Scientist: The starting design is a 74-residue minibinder against a PadR-family transcriptional regulator from Nocardia.

Target: MRITPTVASVLREFLEDPSRSRYGFELMKCCEIPSGSLYPILARLERAAWIIGQSESIDPVKEGRPPRKHYRLTETGTVAARAALANFSAHLDKLSARLRLPVTD

Starting design: ESYKELLKEFRKAIKSSNYREAYRILKQLASIYVAIARKRGGTYSELYKQVGEDDDEEFFRDFFKEIWEEVKQQ

Predicted starting complex, target first:
Amino acid sequence: MRITPTVASVLREFLEDPSRSRYGFELMKCCEIPSGSLYPILARLERAAWIIGQSESIDPVKEGRPPRKHYRLTETGTVAARAALANFSAHLDKLSARLRLPVTD
Amino acid sequence: ESYKELLKEFRKAIKSSNYREAYRILKQLASIYVAIARKRGGTYSELYKQVGEDDDEEFFRDFFKEIWEEVKQQ
Repeated sequence: MRITPTVASVLREFLEDPSRSRYGFELMKCCEIPSGSLYPILARLERAAWIIGQSESIDPVKEGRPPRKHYRLTETGTVAARAALANFSAHLDKLSARLRLPVTD
Repeated sequence: ESYKELLKEFRKAIKSSNYREAYRILKQLASIYVAIARKRGGTYSELYKQVGEDDDEEFFRDFFKEIWEEVKQQ
């Protein structure tokens, strides 16, 4: 799975508490990204089985709204997300080391 | 000296897991590097050999190709 900086930010938020379910609106807010960026990422993560999505268990009539979908890391997804972020960070560090210029006038 | 300051800020962003900021700074560093390479008459193939030769990752190739084209348009 290809990790972009935006994907990395979403994974970081999940990893803050892997057992916690998150709504899409929370992730948009925490990561400062719009729905058009977030939901394709969530779809990719669901397809990879890194996260699982579930609709709320609410009575829409009593609550006055439809159930919202929330997401959490799977056990496999937690391991994969940690490895992916470590690899992404390593690639950025490696690239930065190759871009160093000598100090000259 | 601004180049050294950018490297400091990059490390700070990585340490704090601010991946979007780290990537933004890395693009700035890469743009400076590519501009120097182009001014000296370098080609994309020569640049990629210098900075990406040790990696098979598509990430490095795509990253430098994008920066090369952006600098070319300036």

How does it sit?

Colleague: Mainly along the target's last helix, where binder residues including Phe10, Leu26 and Phe64 cover the target's Leu92, Leu95 and Leu99. The binder's Ser17, Tyr19 and Arg20 reach the target's N-terminal region. Plausible as they may be, all the structures and binding effects here are computed, not measured.

Scientist: What do the swaps leucine 7 to tyrosine and glutamate 57 to aspartate do to binding?

Colleague: Predicted binding becomes stronger, making this the working design. Leu7 lay against the target's Arg100, and the larger tyrosine reaches Ser96 too. Asp57 hydrogen-bonds to the target's His91, which the glutamate simply leaned on. Either could be responsible.

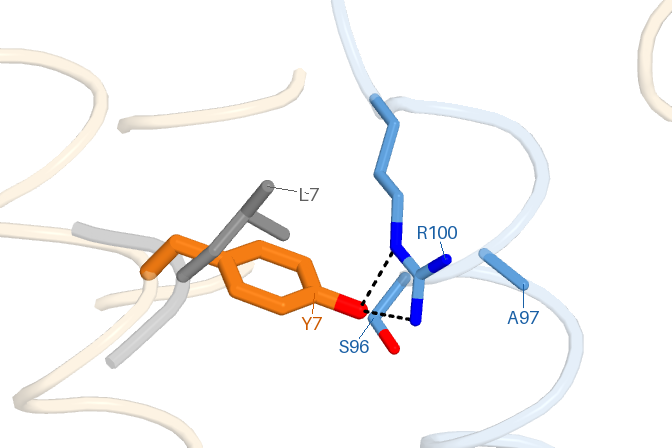
Leucine 7 to tyrosine near the target's Ser96 and Arg100, with the old side chain gray, the new one orange and target residues blue. Only one of the repeated predictions is pictured each time, with dashes for its possible hydrogen bonds; the text follows the consensus of the predictions, so the two can differ.

Scientist: Do alanine 30 to glycine and aspartate 55 to serine improve complementarity?

Colleague: No, modelled binding is about unchanged, so the working design stays. Glycine nearly loses alanine's contact with the target's Leu99, and serine gives up salt bridges to its Lys94 and Arg98. The contacts don't explain why that costs so little.

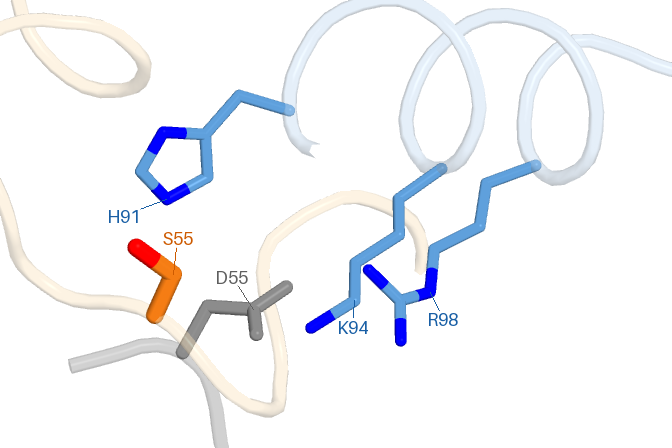
Aspartate 55 to serine near the target's Lys94 and Arg98.

Scientist: With tyrosine 7 to leucine, phenylalanine 10 to histidine and serine 45 to aspartate, is binding tightened or loosened?

Colleague: Loosened, the predictions say, so none is kept. Leucine only grazes the target's Ser96 and Arg100, where tyrosine sat firmly. His10 retains phenylalanine's contacts but puts a more polar ring against the target's Leu92, another possible cost. Position 45 is off the interface either way.

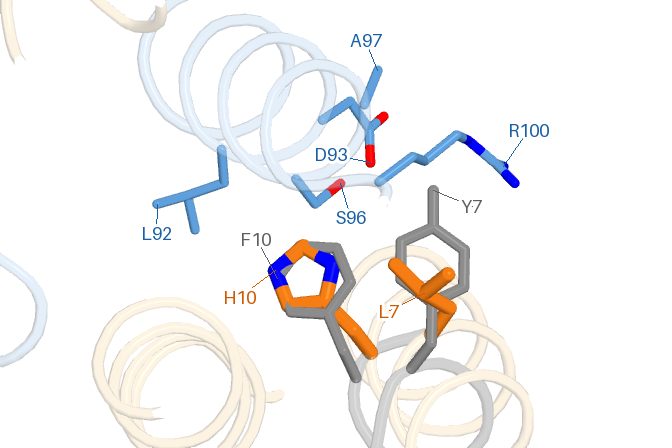
Tyrosine 7 to leucine and phenylalanine 10 to histidine near the target's Leu92, Ser96 and Arg100.

Scientist: What follows from serine 17 to leucine and phenylalanine 60 to serine?

Colleague: Stronger computed binding, and both enter the working design. Leu17 keeps serine's backbone hydrogen bond to the target's Arg12. Ser60 abandons most of the ring's contact with the target's His91, Lys94 and Leu95, while the binder's Asp57 trades its His91 bond for a salt bridge to Lys94. Perhaps removing the ring makes room for that pairing.

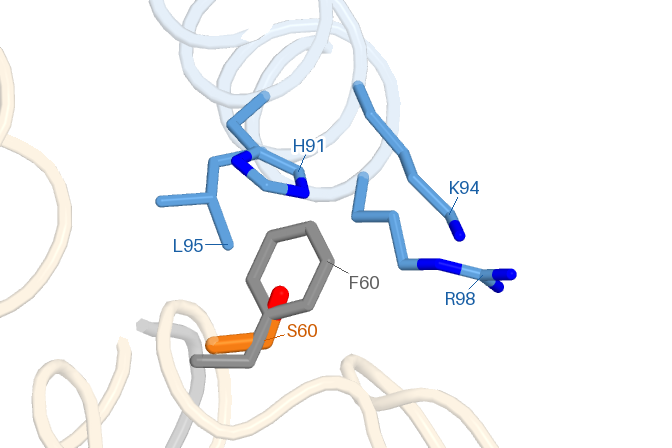
Phenylalanine 60 to serine near the target's His91, Lys94 and Leu95.

Scientist: Is the fit better with glutamine 50 to glutamate and phenylalanine 59 to tryptophan?

Colleague: No, predicted binding worsens, and the candidate is dropped. Neither residue at 50 engages the target. Tryptophan keeps phenylalanine's contacts with the target's Phe88, His91, Leu92 and Leu95 and adds Arg2, but the binder's Asp57 loses its salt bridge. The bigger ring may disturb its neighbours.

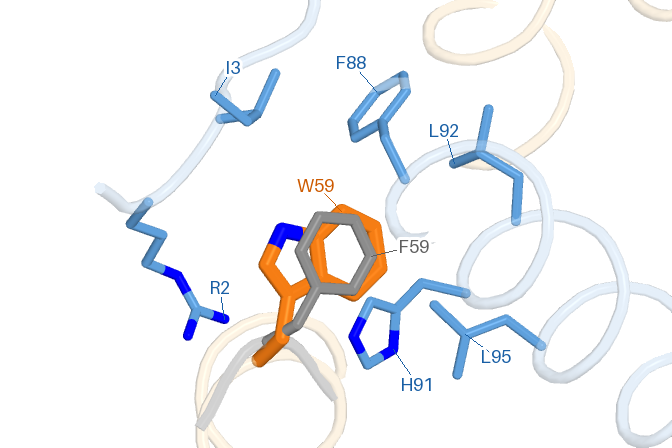
Phenylalanine 59 to tryptophan near the target's Arg2, Phe88, His91, Leu92 and Leu95.

Scientist: Do phenylalanine 10 to tyrosine, leucine 26 to valine and glutamate 53 to tyrosine tighten or loosen things?

Colleague: Seemingly neither in the model, so the working design stands. Tyr10 adds hydrogen bonding to the target's Asp93, and Tyr53 reaches its Lys94 and Leu95, which glutamate did not. The shorter Val26 loses the target's Ser96, however, and the binder's Ile14 leaves the target's Leu92. Gains and losses may cancel.

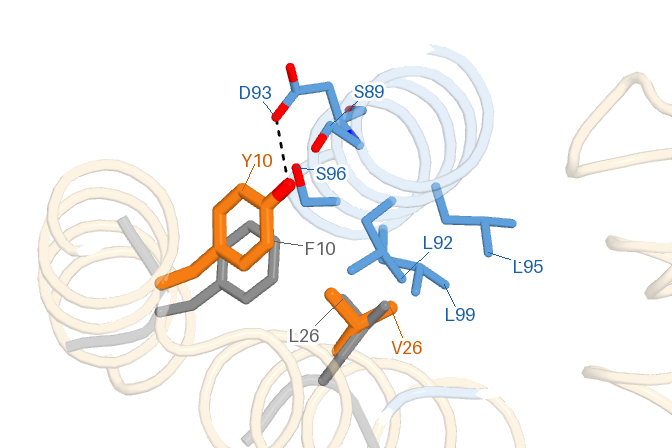
Phenylalanine 10 to tyrosine and leucine 26 to valine near the target's Leu92, Asp93, Leu95 and Ser96.

Scientist: What is the consequence of arginine 20 to leucine, glutamate 53 to aspartate and phenylalanine 64 to glycine?

Colleague: Binding is expected to weaken, so these are discarded. Leucine cannot make arginine's hydrogen bonds to the target's backbone at Cys31 and Glu32. Glycine removes the ring that covered the target's Leu95 and Leu99, and tends to destabilize helices. Either could hurt, while position 53 remains marginal.

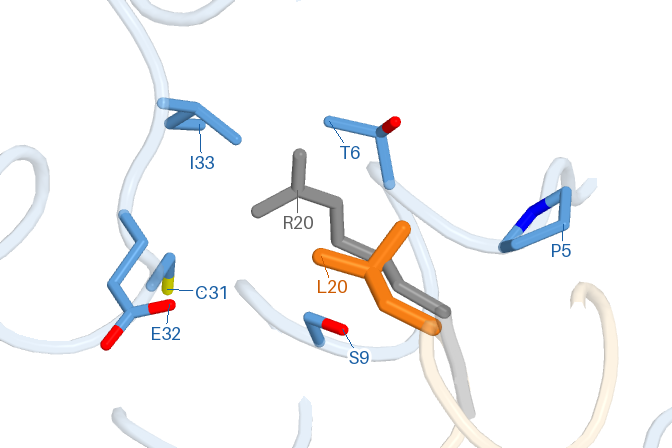
Arginine 20 to leucine near the target's Pro5, Ser9, Cys31 and Glu32.

Scientist: Do isoleucine 14 to methionine and isoleucine 32 to serine improve complementarity?

Colleague: Yes, predicted binding improves, and this becomes the working design. Isoleucine 14 met the target's Leu92, and the longer, flexible methionine extends to Ser89 as well. The binder's Tyr7 and Leu26 also gain contact with the target's Leu99. Position 32 makes no lasting contact, though it could contribute indirectly.

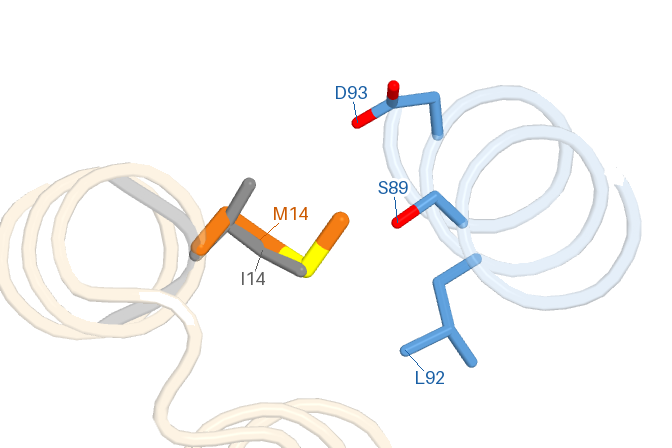
Isoleucine 14 to methionine near the target's Ser89 and Leu92.

Scientist: Is binding tighter or looser with tyrosine 7 to tryptophan and leucine 17 to aspartate?

Colleague: Looser, going by the prediction, so neither is adopted. Tryptophan covers the same target residues but loses tyrosine's hydrogen bonds to Ser96, and the binder's Tyr3 slips off the target's Leu99 and Leu101. Asp17 preserves the contacts with the target's Arg12, so I suspect the missing hydroxyl.

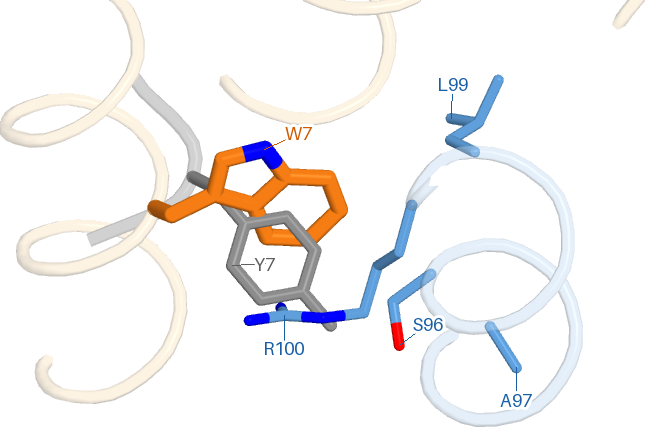
Tyrosine 7 to tryptophan near the target's Ser96, Leu99 and Arg100.

Scientist: What happens with methionine 14 to valine and arginine 40 to serine?

Colleague: Computed binding becomes much weaker, and the working design is retained. Valine falls short of the target's Ser89 and Leu92. Serine loses arginine's salt bridge to the target's Asp105 and its hydrogen bond to the Thr104 backbone. Reach probably matters at both sites, but their shares can't be separated.

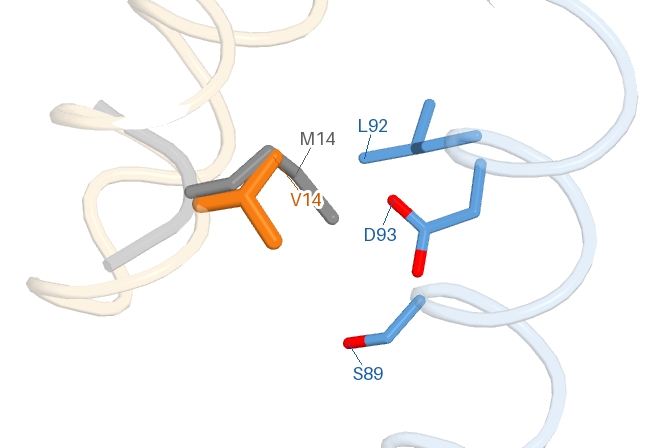
Methionine 14 to valine near the target's Ser89, Leu92 and Asp93.

Scientist: Do tyrosine 3 to phenylalanine and phenylalanine 63 to tryptophan make a better fit?

Colleague: No, modelled binding worsens, so they are left out. Without its hydroxyl, residue 3 cannot hydrogen-bond to the target's Leu99 backbone, and it also loses Leu101 and Pro102. That bond may hold the ring in place. Trp63 meets the target's Leu95 just as phenylalanine did.

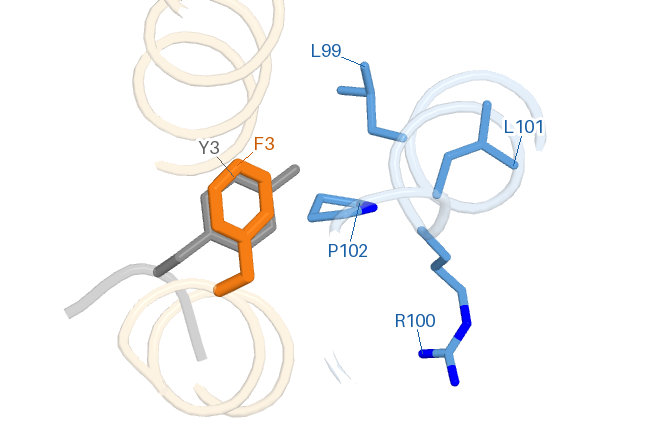
Tyrosine 3 to phenylalanine near the target's Leu99, Leu101 and Pro102.

Scientist: With leucine 17 to methionine, leucine 26 to isoleucine and phenylalanine 59 to methionine, does binding tighten or loosen?

Colleague: It is predicted to loosen, and the candidate is set aside. Met17 keeps the same contacts, but Ile26 loses the target's Leu92, and Met59 retains only its His91, giving up Phe88, Leu92 and Leu95. Uncovering that hydrophobic patch is the likely cost.

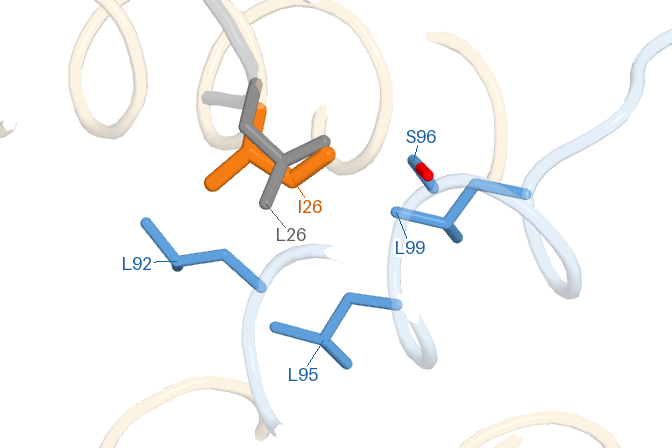
Leucine 26 to isoleucine near the target's Leu92, Leu95, Ser96 and Leu99.

Scientist: What effect do arginine 11 to lysine, leucine 17 to glycine and isoleucine 67 to valine have?

Colleague: Predicted binding becomes stronger, and all join the working design. The contacts explain this poorly: lysine loses arginine's salt bridge to the target's Asp93, and position 67 stays clear of the target. Gly17 sheds leucine's packing but keeps the backbone bond to the target's Arg12, and the binder's Ser16 gains one. Glycine may let the loop settle more comfortably.

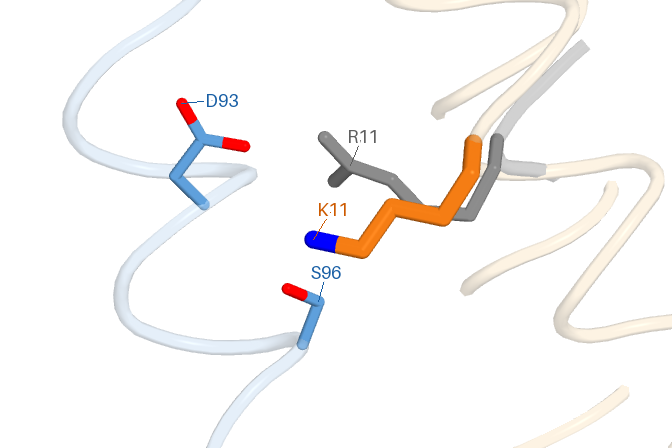
Arginine 11 to lysine near the target's Asp93 and Ser96.

Scientist: Is complementarity improved by asparagine 18 to aspartate and arginine 40 to lysine?

Colleague: No, computed binding is much the same, so the working design stays. Position 18 only brushes the target's Arg12 either way. Lysine loses the bond to the target's Thr104 but keeps the Asp105 salt bridge. Set beside the serine result, this suggests that positive charge is what counts at 40.

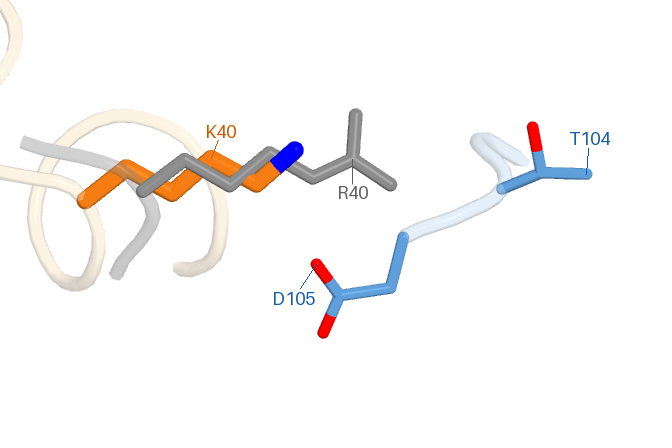
Arginine 40 to lysine near the target's Thr104 and Asp105.

Scientist: Do tyrosine 19 to phenylalanine and arginine 20 to glutamine tighten or loosen binding?

Colleague: Apparently neither in the predictions, and they aren't carried forward. Phe19 stays on the target's Leu85 and Phe88, exchanging Ser89 for Ala8 and Arg12. Glutamine keeps the hydrogen bond to the target's Cys31 backbone and adds one to Ser9. Position 20 may therefore need a donor more than a charge.

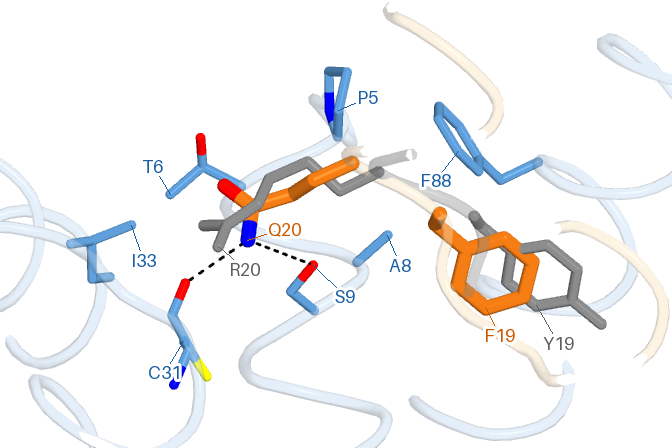
Tyrosine 19 to phenylalanine and arginine 20 to glutamine near the target's Ala8, Ser9, Cys31 and Phe88.

Scientist: What comes of tyrosine 19 to phenylalanine with glycine 52 to methionine?

Colleague: Weaker predicted binding, so the working design is unchanged. Phe19 keeps tyrosine's contacts and adds the target's Leu92, while Met52 loses glycine's faint contact with its Arg98. Since Phe19 was tolerated before, suspicion falls on replacing a helix 3 glycine, which might shift the binder. Its Tyr3 and Tyr7 do both lose contacts.

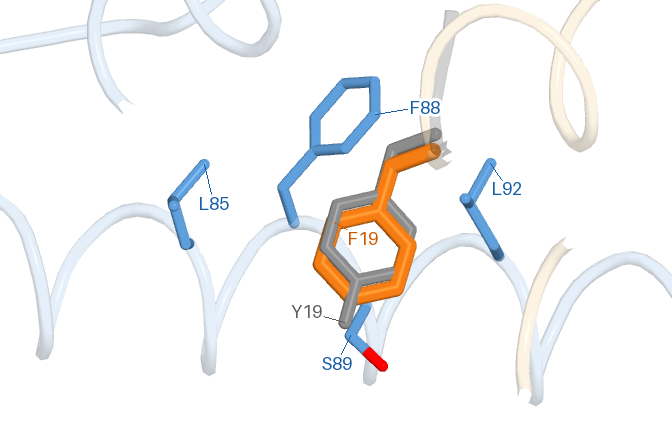
Tyrosine 19 to phenylalanine near the target's Leu85, Phe88, Ser89 and Leu92.

Scientist: Which design is best overall?

Colleague: The one carrying Tyr7, Lys11, Met14, Gly17, Ser32, Asp57, Ser60 and Val67. It is predicted to bind far better than the start, with a confidently modelled interface.

Final design: ESYKELYKEFKKAMKSGNYREAYRILKQLASSYVAIARKRGGTYSELYKQVGEDDDDEFSRDFFKEVWEEVKQQ

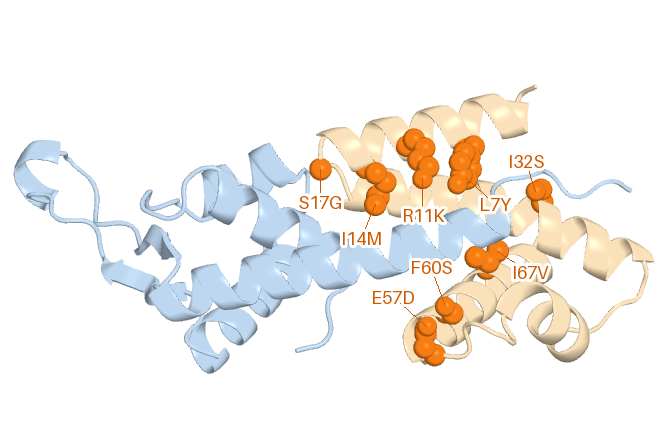
The final complex, with the target pale blue, the binder pale orange and side chains that differ from the start as orange spheres.

Scientist: So what does this target want from a binder?

Colleague: The predictions favor hydrophobic cover over the target's Phe88, Leu92, Leu95 and Leu99, supplied by the binder's Phe10, Met14, Leu26, Phe59 and Phe64. They favor tyrosines at binder positions 3 and 7, hydrogen-bonding to the target's Leu99 backbone and Ser96. Around that core, the binder does well with an aromatic ring at 19, a hydrogen-bond donor at 20, aspartate at 57 near the target's Lys94, and a positive charge at 40 facing its Asp105. Binder position 17 holds the target's Arg12 through the backbone, so glycine suffices.

Because the swaps came in groups, the cautions are inferences. The predictions argue against short side chains at binder positions 14, 40 and 64, against losing the hydroxyls at 3 and 7, and against replacing Phe59 or Gly52. Bulk alone is no remedy, since every candidate that introduced tryptophan is predicted to bind more weakly.